Design review of a nanobody against a histidine kinase

The target, a histidine kinase or one domain of it: MNKNIMLITECLSGRILHDFASSMQGIVGGLEELEENNPNMQNEALSLLKESSDDLIYKYKVMKQAYSRSSDNCSFVKTKSNIENYLLKKK

The starting nanobody (VHH): QVQLQESGGGLVAAGGSLRLSCAASGNTSGIDRVGWYRQAPGKERELVASIWSLGPTLYADSVKGRFTISRDNAKNTVYLAMASLKPEDTAVYYCAARDASETFLESIRGAKFKYWGQGTQVTVSS

Structure prediction before any mutation:
């Protein structure tokens, strides 16, 4: 039983780190292209930066909700559902 | 240590479509970014589309909505699907790859593409 919980936690942590890294790569890539001052790329580089920043903020809010603590009666069902929904967005 | 081979170029009528392939071989584990460049006669080479290893994509204004860059990790291949082709798209298209074994902060500094293919000709007739 403790090993199953540990494996789920490790899988979720790996997925979270990968998803955050993807958004950060978009932010860094957008900044890189803005610094190149290529006029044909400026609008698209700014869009990439904005979209990647919004994606990162969204992922943070989802994780904050998934790991929020309730001092009274923490709902395992809701936490389990949030984790399952996050894992199902693998595509 | 990385070799890139483009394919899929050719002659096509205006309004037509082509799909370019860039097959990578060698030690590709450090590659963080692949780009498609093109060079028309008498002009400088220009970035057309780019894909980062974790999914982000970027397109030049002139091709946005017509070109799509994608990747098949199992085949170590990056594609450029080109639709609604115009005579202005006539050029030699080059695949380029960047090794970012360094930190991602160095990618903000505009690290240069290290590996280049030999190019594939795309000719769009009017």
């Amino acid at each position: 039983m403790n090993k199953n919980i540990m494996l789920i936690t490790e899988c979720l942590s790996g997925r979270i780190l990968h998803d955050f890294a993807s958004s950060m790569q978009g932010i860094v890539g957008g900044l890189e292209e803005l610094e190149e001052n290529n006029p044909n790329m400026q609008n698209e580089a700014l869009s990439l930066l904005k979209e990647s920043s919004d994606d990162l903020i969204y992922k943070y809010k989802v994780m904050k909700q998934a790991y929020s603590r309730s001092s009274d009666n923490c709902s395992f069902v809701k936490t389990k559902s949030n984790i399952e929904n996050y894992l199902l967005k693998k595509k | 240590q990385v070799q890139l081979q483009e394919s899929g170029g050719g002659l096509v009528a205006a309004g037509g479509s082509l799909r370019l392939s860039c097959a990578a071989s060698g030690n590709t584990s450090g590659i963080d970014r692949v780009g498609w460049y093109r060079q028309a006669p008498g002009k400088e080479r220009e970035l057309v589309a780019s894909i980062w290893s974790l999914g982000p994509t970027l397109y030049a204004d002139s091709v946005k909505g017509r070109f799509t860059i994608s990747r098949d990790n199992a085949k170590n291949t990056v594609y450029l699907a080109m639709a609604s082709l115009k005579p202005e798209d006539t050029a030699v298209y080059y695949c380029a790859a960047r090794d970012a074994s360094e930190t991602f902060l160095e990618s903000i500094r505009g690290a240069k593409f290290k590996y280049w293919g030999q190019g594939t000709q795309v000719t769009v007739s009017s």

The site comprised a helical stretch of the target from His18 to Glu35, a loop from Pro39 to Met41, and a second helical stretch from Gln42 to Leu48. The nanobody laid CDR2 across the helices, met the loop with its framework, and paired Arg33, Lys64 and Arg98 with target glutamates. Numbering is sequential along each chain, and residues below are the nanobody's unless assigned to the target. All structures and binding outcomes here were predicted, not measured.

The first variant put proline in place of Tyr59 in CDR2 and glycine in place of Ala111 in CDR3. Tyr59 had grazed target Met41 and Glu44, and Ala111 target Glu32. The variant's predicted grip was tighter than before, and it became the running best. Pro59 packed against target Glu44, while Gly111 made no lasting contact. Nearby, Ala60 left target Met41, and Asp61 gained packing there and hydrogen bonds to target Asn43. Proline's rigid ring may have positioned this stretch of backbone against the target loop.

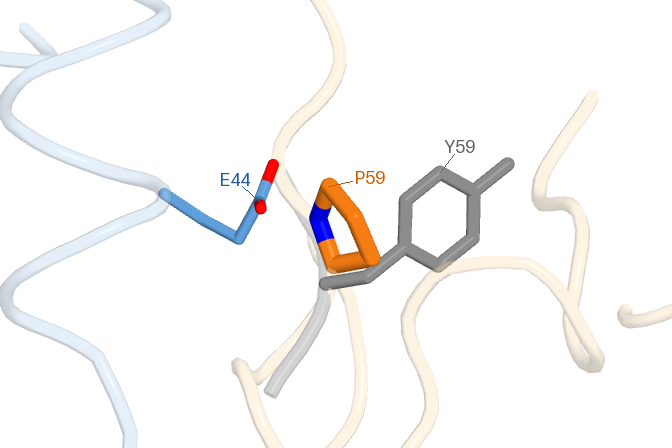
Proline in place of Tyr59 beside target Glu44, with the old side chain gray, the new one orange and the target blue. In every panel, a dashed line is a polar contact in that particular model; only those that persist from model to model count as bonds in the text.

Next came leucine in place of Pro59, which rested on target Glu44, and tyrosine in place of CDR3's Leu105, which brushed target Met24. Predicted affinity probably sank below the running best. Leu59 made only glancing contact, Tyr105 had no steady partner, and Asp61 stopped packing on target Asn40 and Met41, consistent with a backbone role for proline.

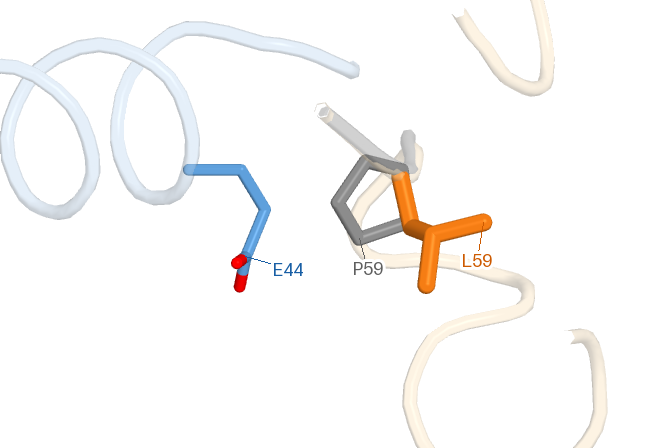
Leucine in place of Pro59, beside target Glu44.

Arg33 in CDR1 formed salt bridges with target Glu32 and Glu33, and Phe104 in CDR3 lay against target Ala21 and Gln25. What was modeled was asparagine in place of Arg33 with tyrosine in place of Phe104, and it appeared to leave binding unaffected. Neither new residue held a contact, suggesting that the old ones were dispensable, perhaps because exposed salt bridges compete with water. Neither substitution was kept.

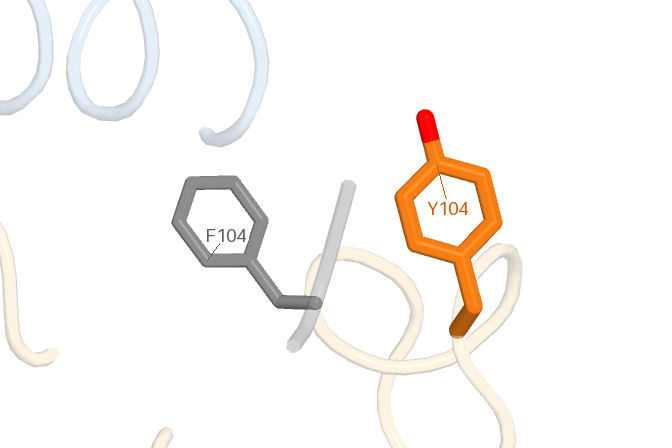
Tyrosine in place of Phe104, with the old binder laid onto the new pose.

Lysine in place of Ser53 came with isoleucine in place of Leu54, both in CDR2. Ser53 had hydrogen-bonded to target Gln25, while Leu54 packed along target His18, Ala21, Ser22 and Gln25 and bonded to the last two through its backbone. The expected effect on affinity was detrimental. Lys53 found no partner, and Ile54 kept most of the packing but lost the backbone bonds. This turn probably needed its close polar fit to the helix.

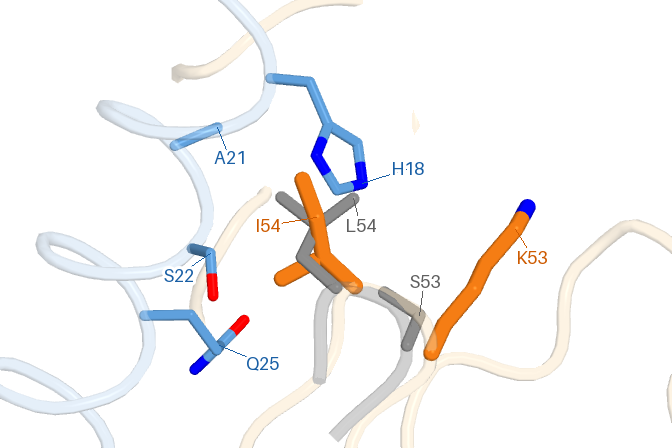
Isoleucine in place of Leu54 and lysine in place of Ser53, with target His18, Ala21, Ser22 and Gln25.

Methionine in place of Phe104 removed the ring lying on target Ala21 and Gln25, and asparagine in place of Gly110 changed a CDR3 residue that skimmed target Glu32. The computed grip was no tighter or looser than before, and the running best stood. Neither replacement engaged the target, again suggesting that the ring added little.

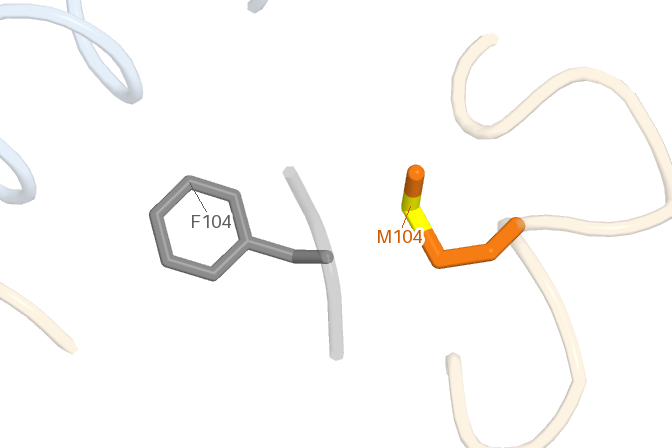
Methionine in place of Phe104, with the old binder laid onto the new pose.

Another variant had threonine in place of Arg33, the partner of target Glu32 and Glu33, and phenylalanine in place of CDR2's Pro56, which sat on target Gln25 and Gly26. Predicted affinity probably sank far below the running best, and no reliable binding pose emerged. A helix glycine lets a partner approach closely, so a phenyl ring may have lacked room, though its effect was not isolated.

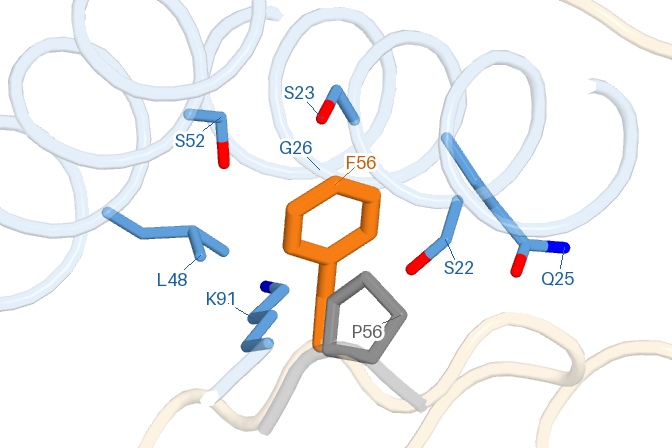
Phenylalanine in place of Pro56, laid onto the earlier pose near target Ser22, Gln25, Gly26 and Leu48.

Leu58 in CDR2 nestled among target Glu33, Met41, Glu44, Ala45 and Leu48, and Ser53 bonded to target Gln25. Glutamine in place of Leu58 was modeled with asparagine in place of Ser53, and the pair appeared to impair binding severely. The nanobody could not be placed with confidence. Burying a polar amide in a partly greasy hollow could explain this, as could disturbing the serine's bond.

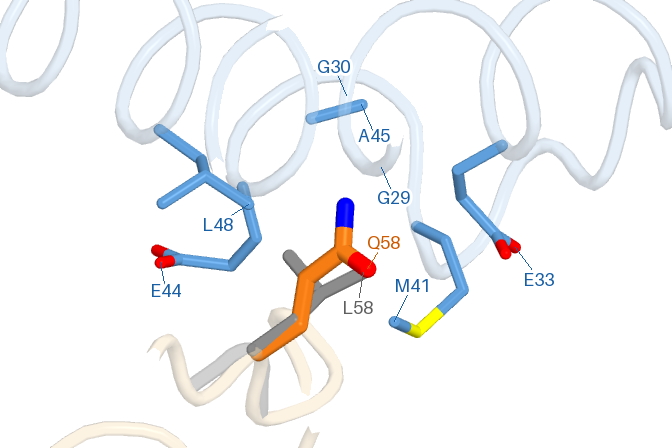
Glutamine in place of Leu58, among target Glu33, Met41, Glu44, Ala45 and Leu48.

Serine in place of Pro56 and alanine in place of Phe104 removed rings that touched target Gln25, along with target Gly26 and Ala21 respectively. No effect on affinity was expected, and neither was kept. Ser56 lightly touched target Ser22, Gly26, Leu48 and Ser52, Ala104 had no steady contact, and the Gly110 backbone bonded to target Glu32. Small size may have mattered more at position 56 than the ring itself.

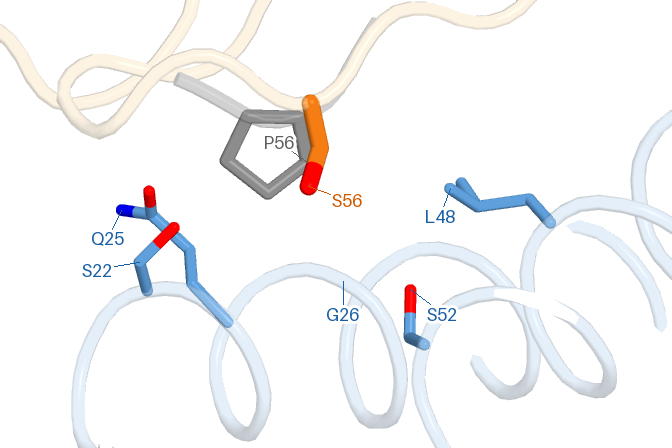
Serine in place of Pro56, with target Ser22, Gln25, Gly26, Leu48 and Ser52.

Methionine went in place of CDR2's Thr57, which grazed target Leu48, and threonine in place of Phe104, which met target Ala21 and Gln25. The predicted grip was about as tight as before, so the running best stayed. Met57 likewise only grazed target Leu48, and Thr104 held no contact. Both positions seemed peripheral.

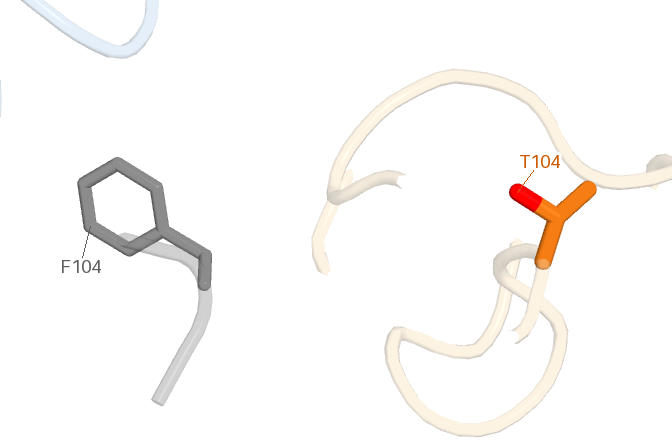
Threonine in place of Phe104, with the old binder laid onto the new pose.

Histidine in place of CDR1's Asp32, which scarcely reached target Gln25, accompanied lysine in place of Pro59, which lay on target Glu44. Modeled affinity probably stayed level with the running best, which was retained. His32 packed on target Gln25 and Glu32 and hydrogen-bonded to the latter, as did Trp52. Lys59 made little contact, and Asp61 lost its hold on target Asn40, although Glu46 gained a bond there. Gains and losses may have canceled.

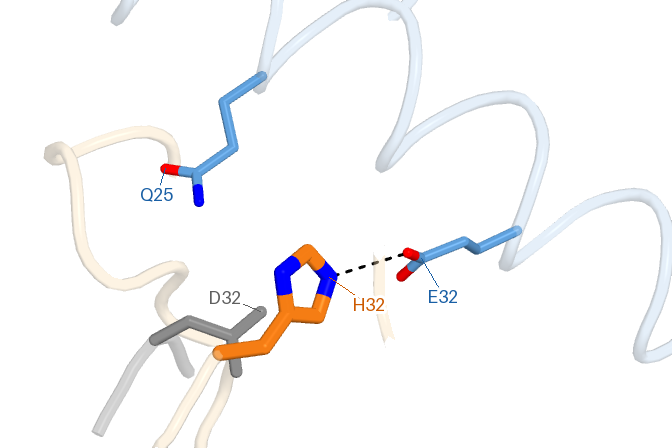
Histidine in place of Asp32, with target Gln25 and Glu32.

Tyrosine in place of Pro59 restored the original residue beside target Glu44, while leucine in place of Phe104 changed the side chain on target Ala21 and Gln25. As modeled, this appeared to impair binding. Tyr59 touched the target only lightly, Leu104 had no steady partner, and packing was lost between Asp61 and target Asn40 and Met41, and between Leu58 and target Ala45. Since position 104 had tolerated varied replacements and Gly111 remained, proline was the likelier source of the first gain.

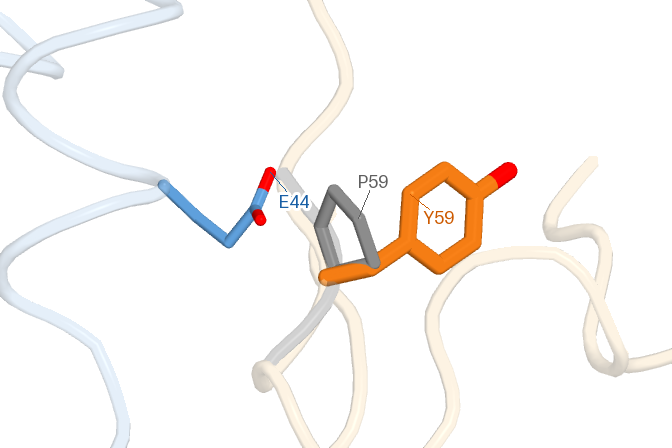
Tyrosine in place of Pro59, beside target Glu44.

Within CDR2, leucine went in place of both Trp52, which covered target Gln25, Gly29 and Leu48, and Gly55, which brushed target Gln25. The predicted effect on affinity was strongly detrimental, with no dependable pose. Leucine may have been too small to cover the flat patch at target Gly29, or too bulky for the turn at position 55.

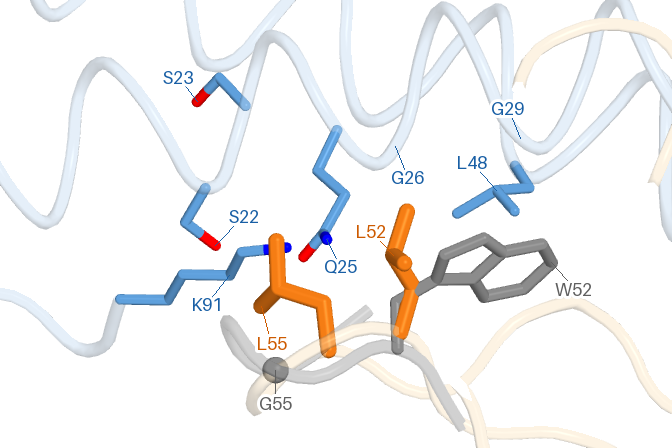
Leucines in place of Trp52 and Gly55, laid onto the earlier pose near target Gln25, Gly26, Gly29 and Leu48.

In CDR3, arginine in place of Glu102, which had no regular target contact, was paired with proline in place of Ile108, which packed on target Val28. The variant's computed grip was tighter than before, and both were carried into the new running best. Pro108 still met target Val28 and Arg102 had no steady partner, so the contacts did not explain the gain. A stiffer loop or a better charge match to this acidic site was possible.

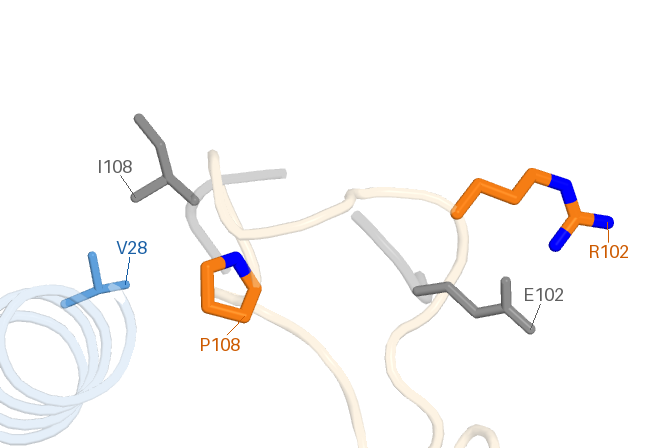
Proline in place of Ile108 and arginine in place of Glu102, with target Val28 and the old binder laid onto the new pose.

Asparagine in place of Arg33, the partner of target Glu32 and Glu33, returned alongside valine in place of Leu58, which filled the hollow around target Met41, Ala45 and Leu48. Predicted affinity probably fell far below the running best, and no trustworthy pose was found. Asn33 had been tolerated earlier, suggesting that valine was too short for the hollow.

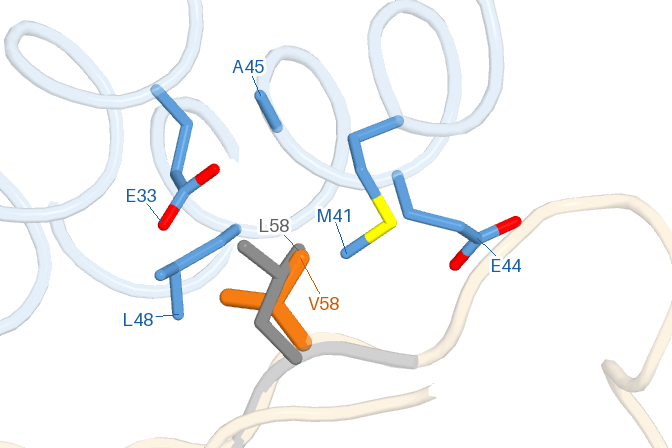
Valine in place of Leu58, among target Glu33, Met41, Glu44, Ala45 and Leu48.

What was modeled next was phenylalanine in place of Arg33, removing the same salt bridges, and tryptophan in place of Leu54, which lay on target Ala21, Ser22 and Gln25. It appeared to impair binding greatly, leaving the pose uncertain. The large indole may have crowded the helix, though Phe33 could also have contributed.

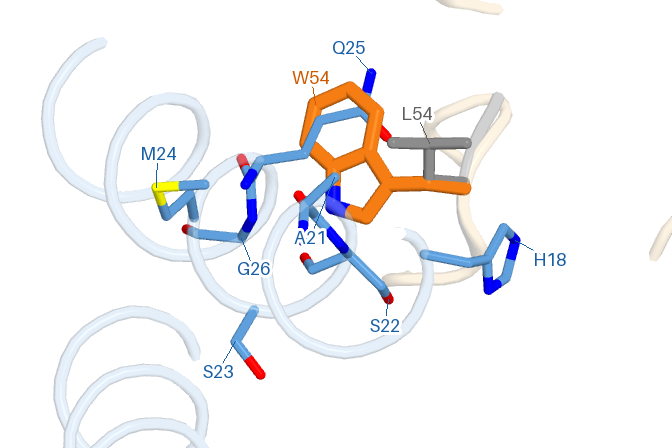
Tryptophan in place of Leu54, laid onto the earlier pose near target His18, Ala21, Ser22 and Gln25.

Leucine in place of Thr57, at the edge of target Leu48, came with tyrosine in place of Leu58, in the hollow between target Glu33, Met41 and Leu48. The expected effect on affinity was severely detrimental, and no convincing complex formed. Position 57 had accepted methionine, so an oversized ring at 58 was the more plausible cause.

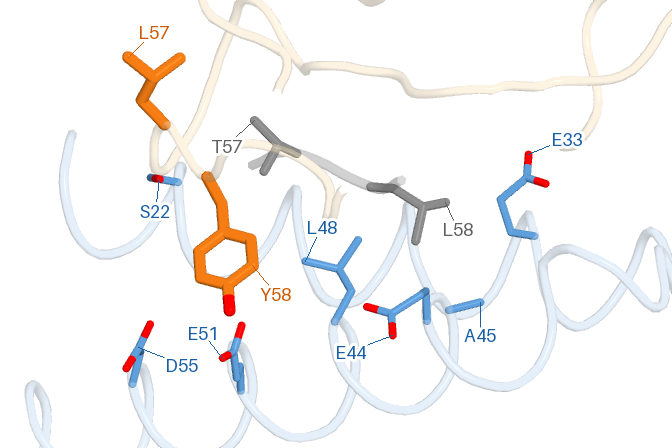
Tyrosine in place of Leu58 and leucine in place of Thr57, laid onto the earlier pose near target Glu33, Glu44, Ala45 and Leu48.

Phenylalanine in place of Leu58, in that same hollow, was combined with arginine in place of Gly55, which skimmed target Gln25. The predicted grip was far looser than before, without a reliable pose. Hydrophobicity alone may not have sufficed at 58, although losing the turn's glycine could also have been responsible.

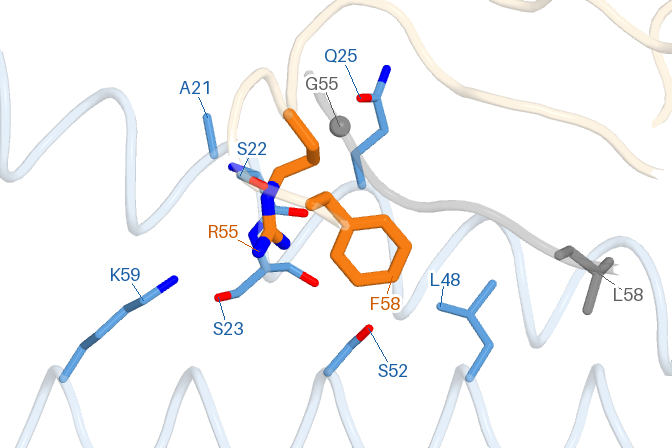
Phenylalanine in place of Leu58 and arginine in place of Gly55, laid onto the earlier pose near target Ser22, Gln25 and Leu48.

Methionine in place of Arg33 removed the charge facing target Glu32 and Glu33, and glutamine in place of Pro56 lengthened the residue on target Gln25 and Gly26. Computed affinity probably sank below the running best. Met33 held no contact. Gln56 packed on target Gly26 and hydrogen-bonded to target Ser22, but Leu54 lost its backbone bond to that serine. The longer side chain may have displaced a better interaction.

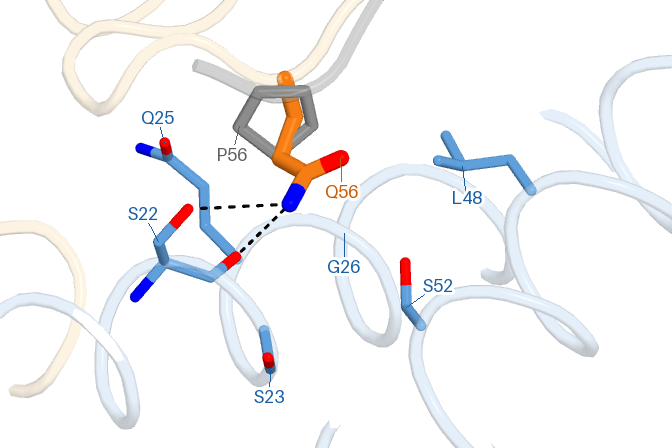
Glutamine in place of Pro56, with target Ser22, Gln25, Gly26 and Leu48.

Glycine in place of Pro59, which rested on target Glu44, was joined by serine in place of CDR3's Arg109, which formed a salt bridge with target Glu35. The predicted effect on affinity was detrimental. The bridge disappeared, Gly59 made only faint contact, and Asp61 lost its packing on target Met41 and its bond to the backbone of target Asn43. Added flexibility, lost charge pairing or both could have mattered.

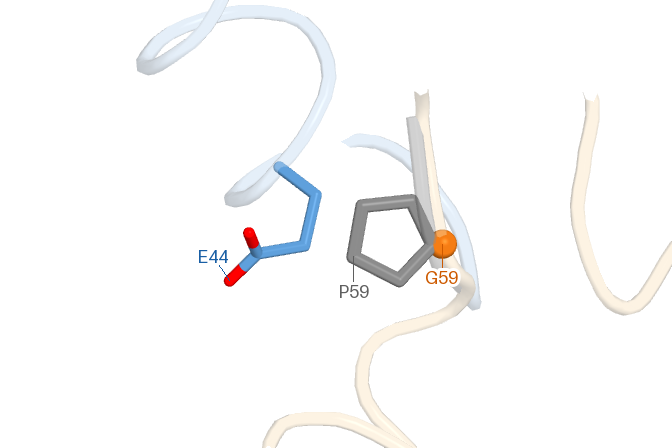
Glycine in place of Pro59, beside target Glu44.

The best design overall carried Pro59, Arg102, Pro108 and Gly111. It was predicted to bind far better than the start, with moderate confidence in its interface.

Its sequence: QVQLQESGGGLVAAGGSLRLSCAASGNTSGIDRVGWYRQAPGKERELVASIWSLGPTLPADSVKGRFTISRDNAKNTVYLAMASLKPEDTAVYYCAARDASRTFLESPRGGKFKYWGQGTQVTVSS

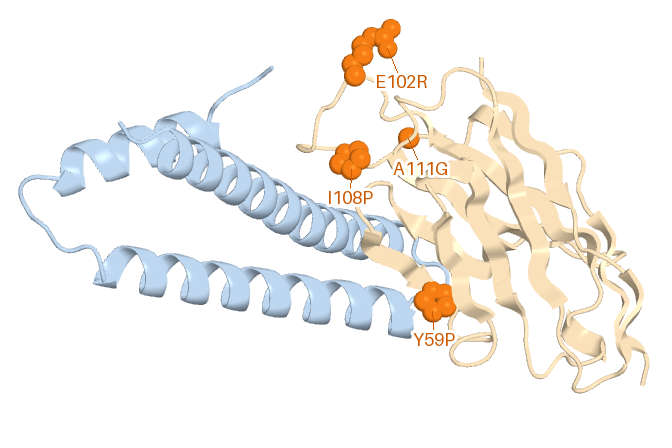
The final complex, with the target pale blue, the binder pale orange and the side chains that differ from the start as orange spheres.

The predictions favored a binder built around a closely fitting CDR2: a broad aromatic at 52 over target Gly29, a small hydrogen-bonding residue at 53 for target Gln25, leucine at 54 with its backbone bonded to the helix, glycine at 55, a small residue at 56, and leucine at 58 in the hollow around target Met41, Ala45 and Leu48. They also favored proline at 59, apparently to settle Asp61 against the target loop, and Arg102 together with Pro108 in CDR3, with Arg109 facing target Glu35 possibly worth keeping. Position 104 was permissive, and the Arg33 salt bridges could be spared in at least one setting. Because substitutions came in pairs, these assignments remained inferences. The changes to avoid were those found in the poorest predicted binders: added bulk at 54 to 56, a smaller residue at 52, and a shorter, polar or aromatic replacement for Leu58.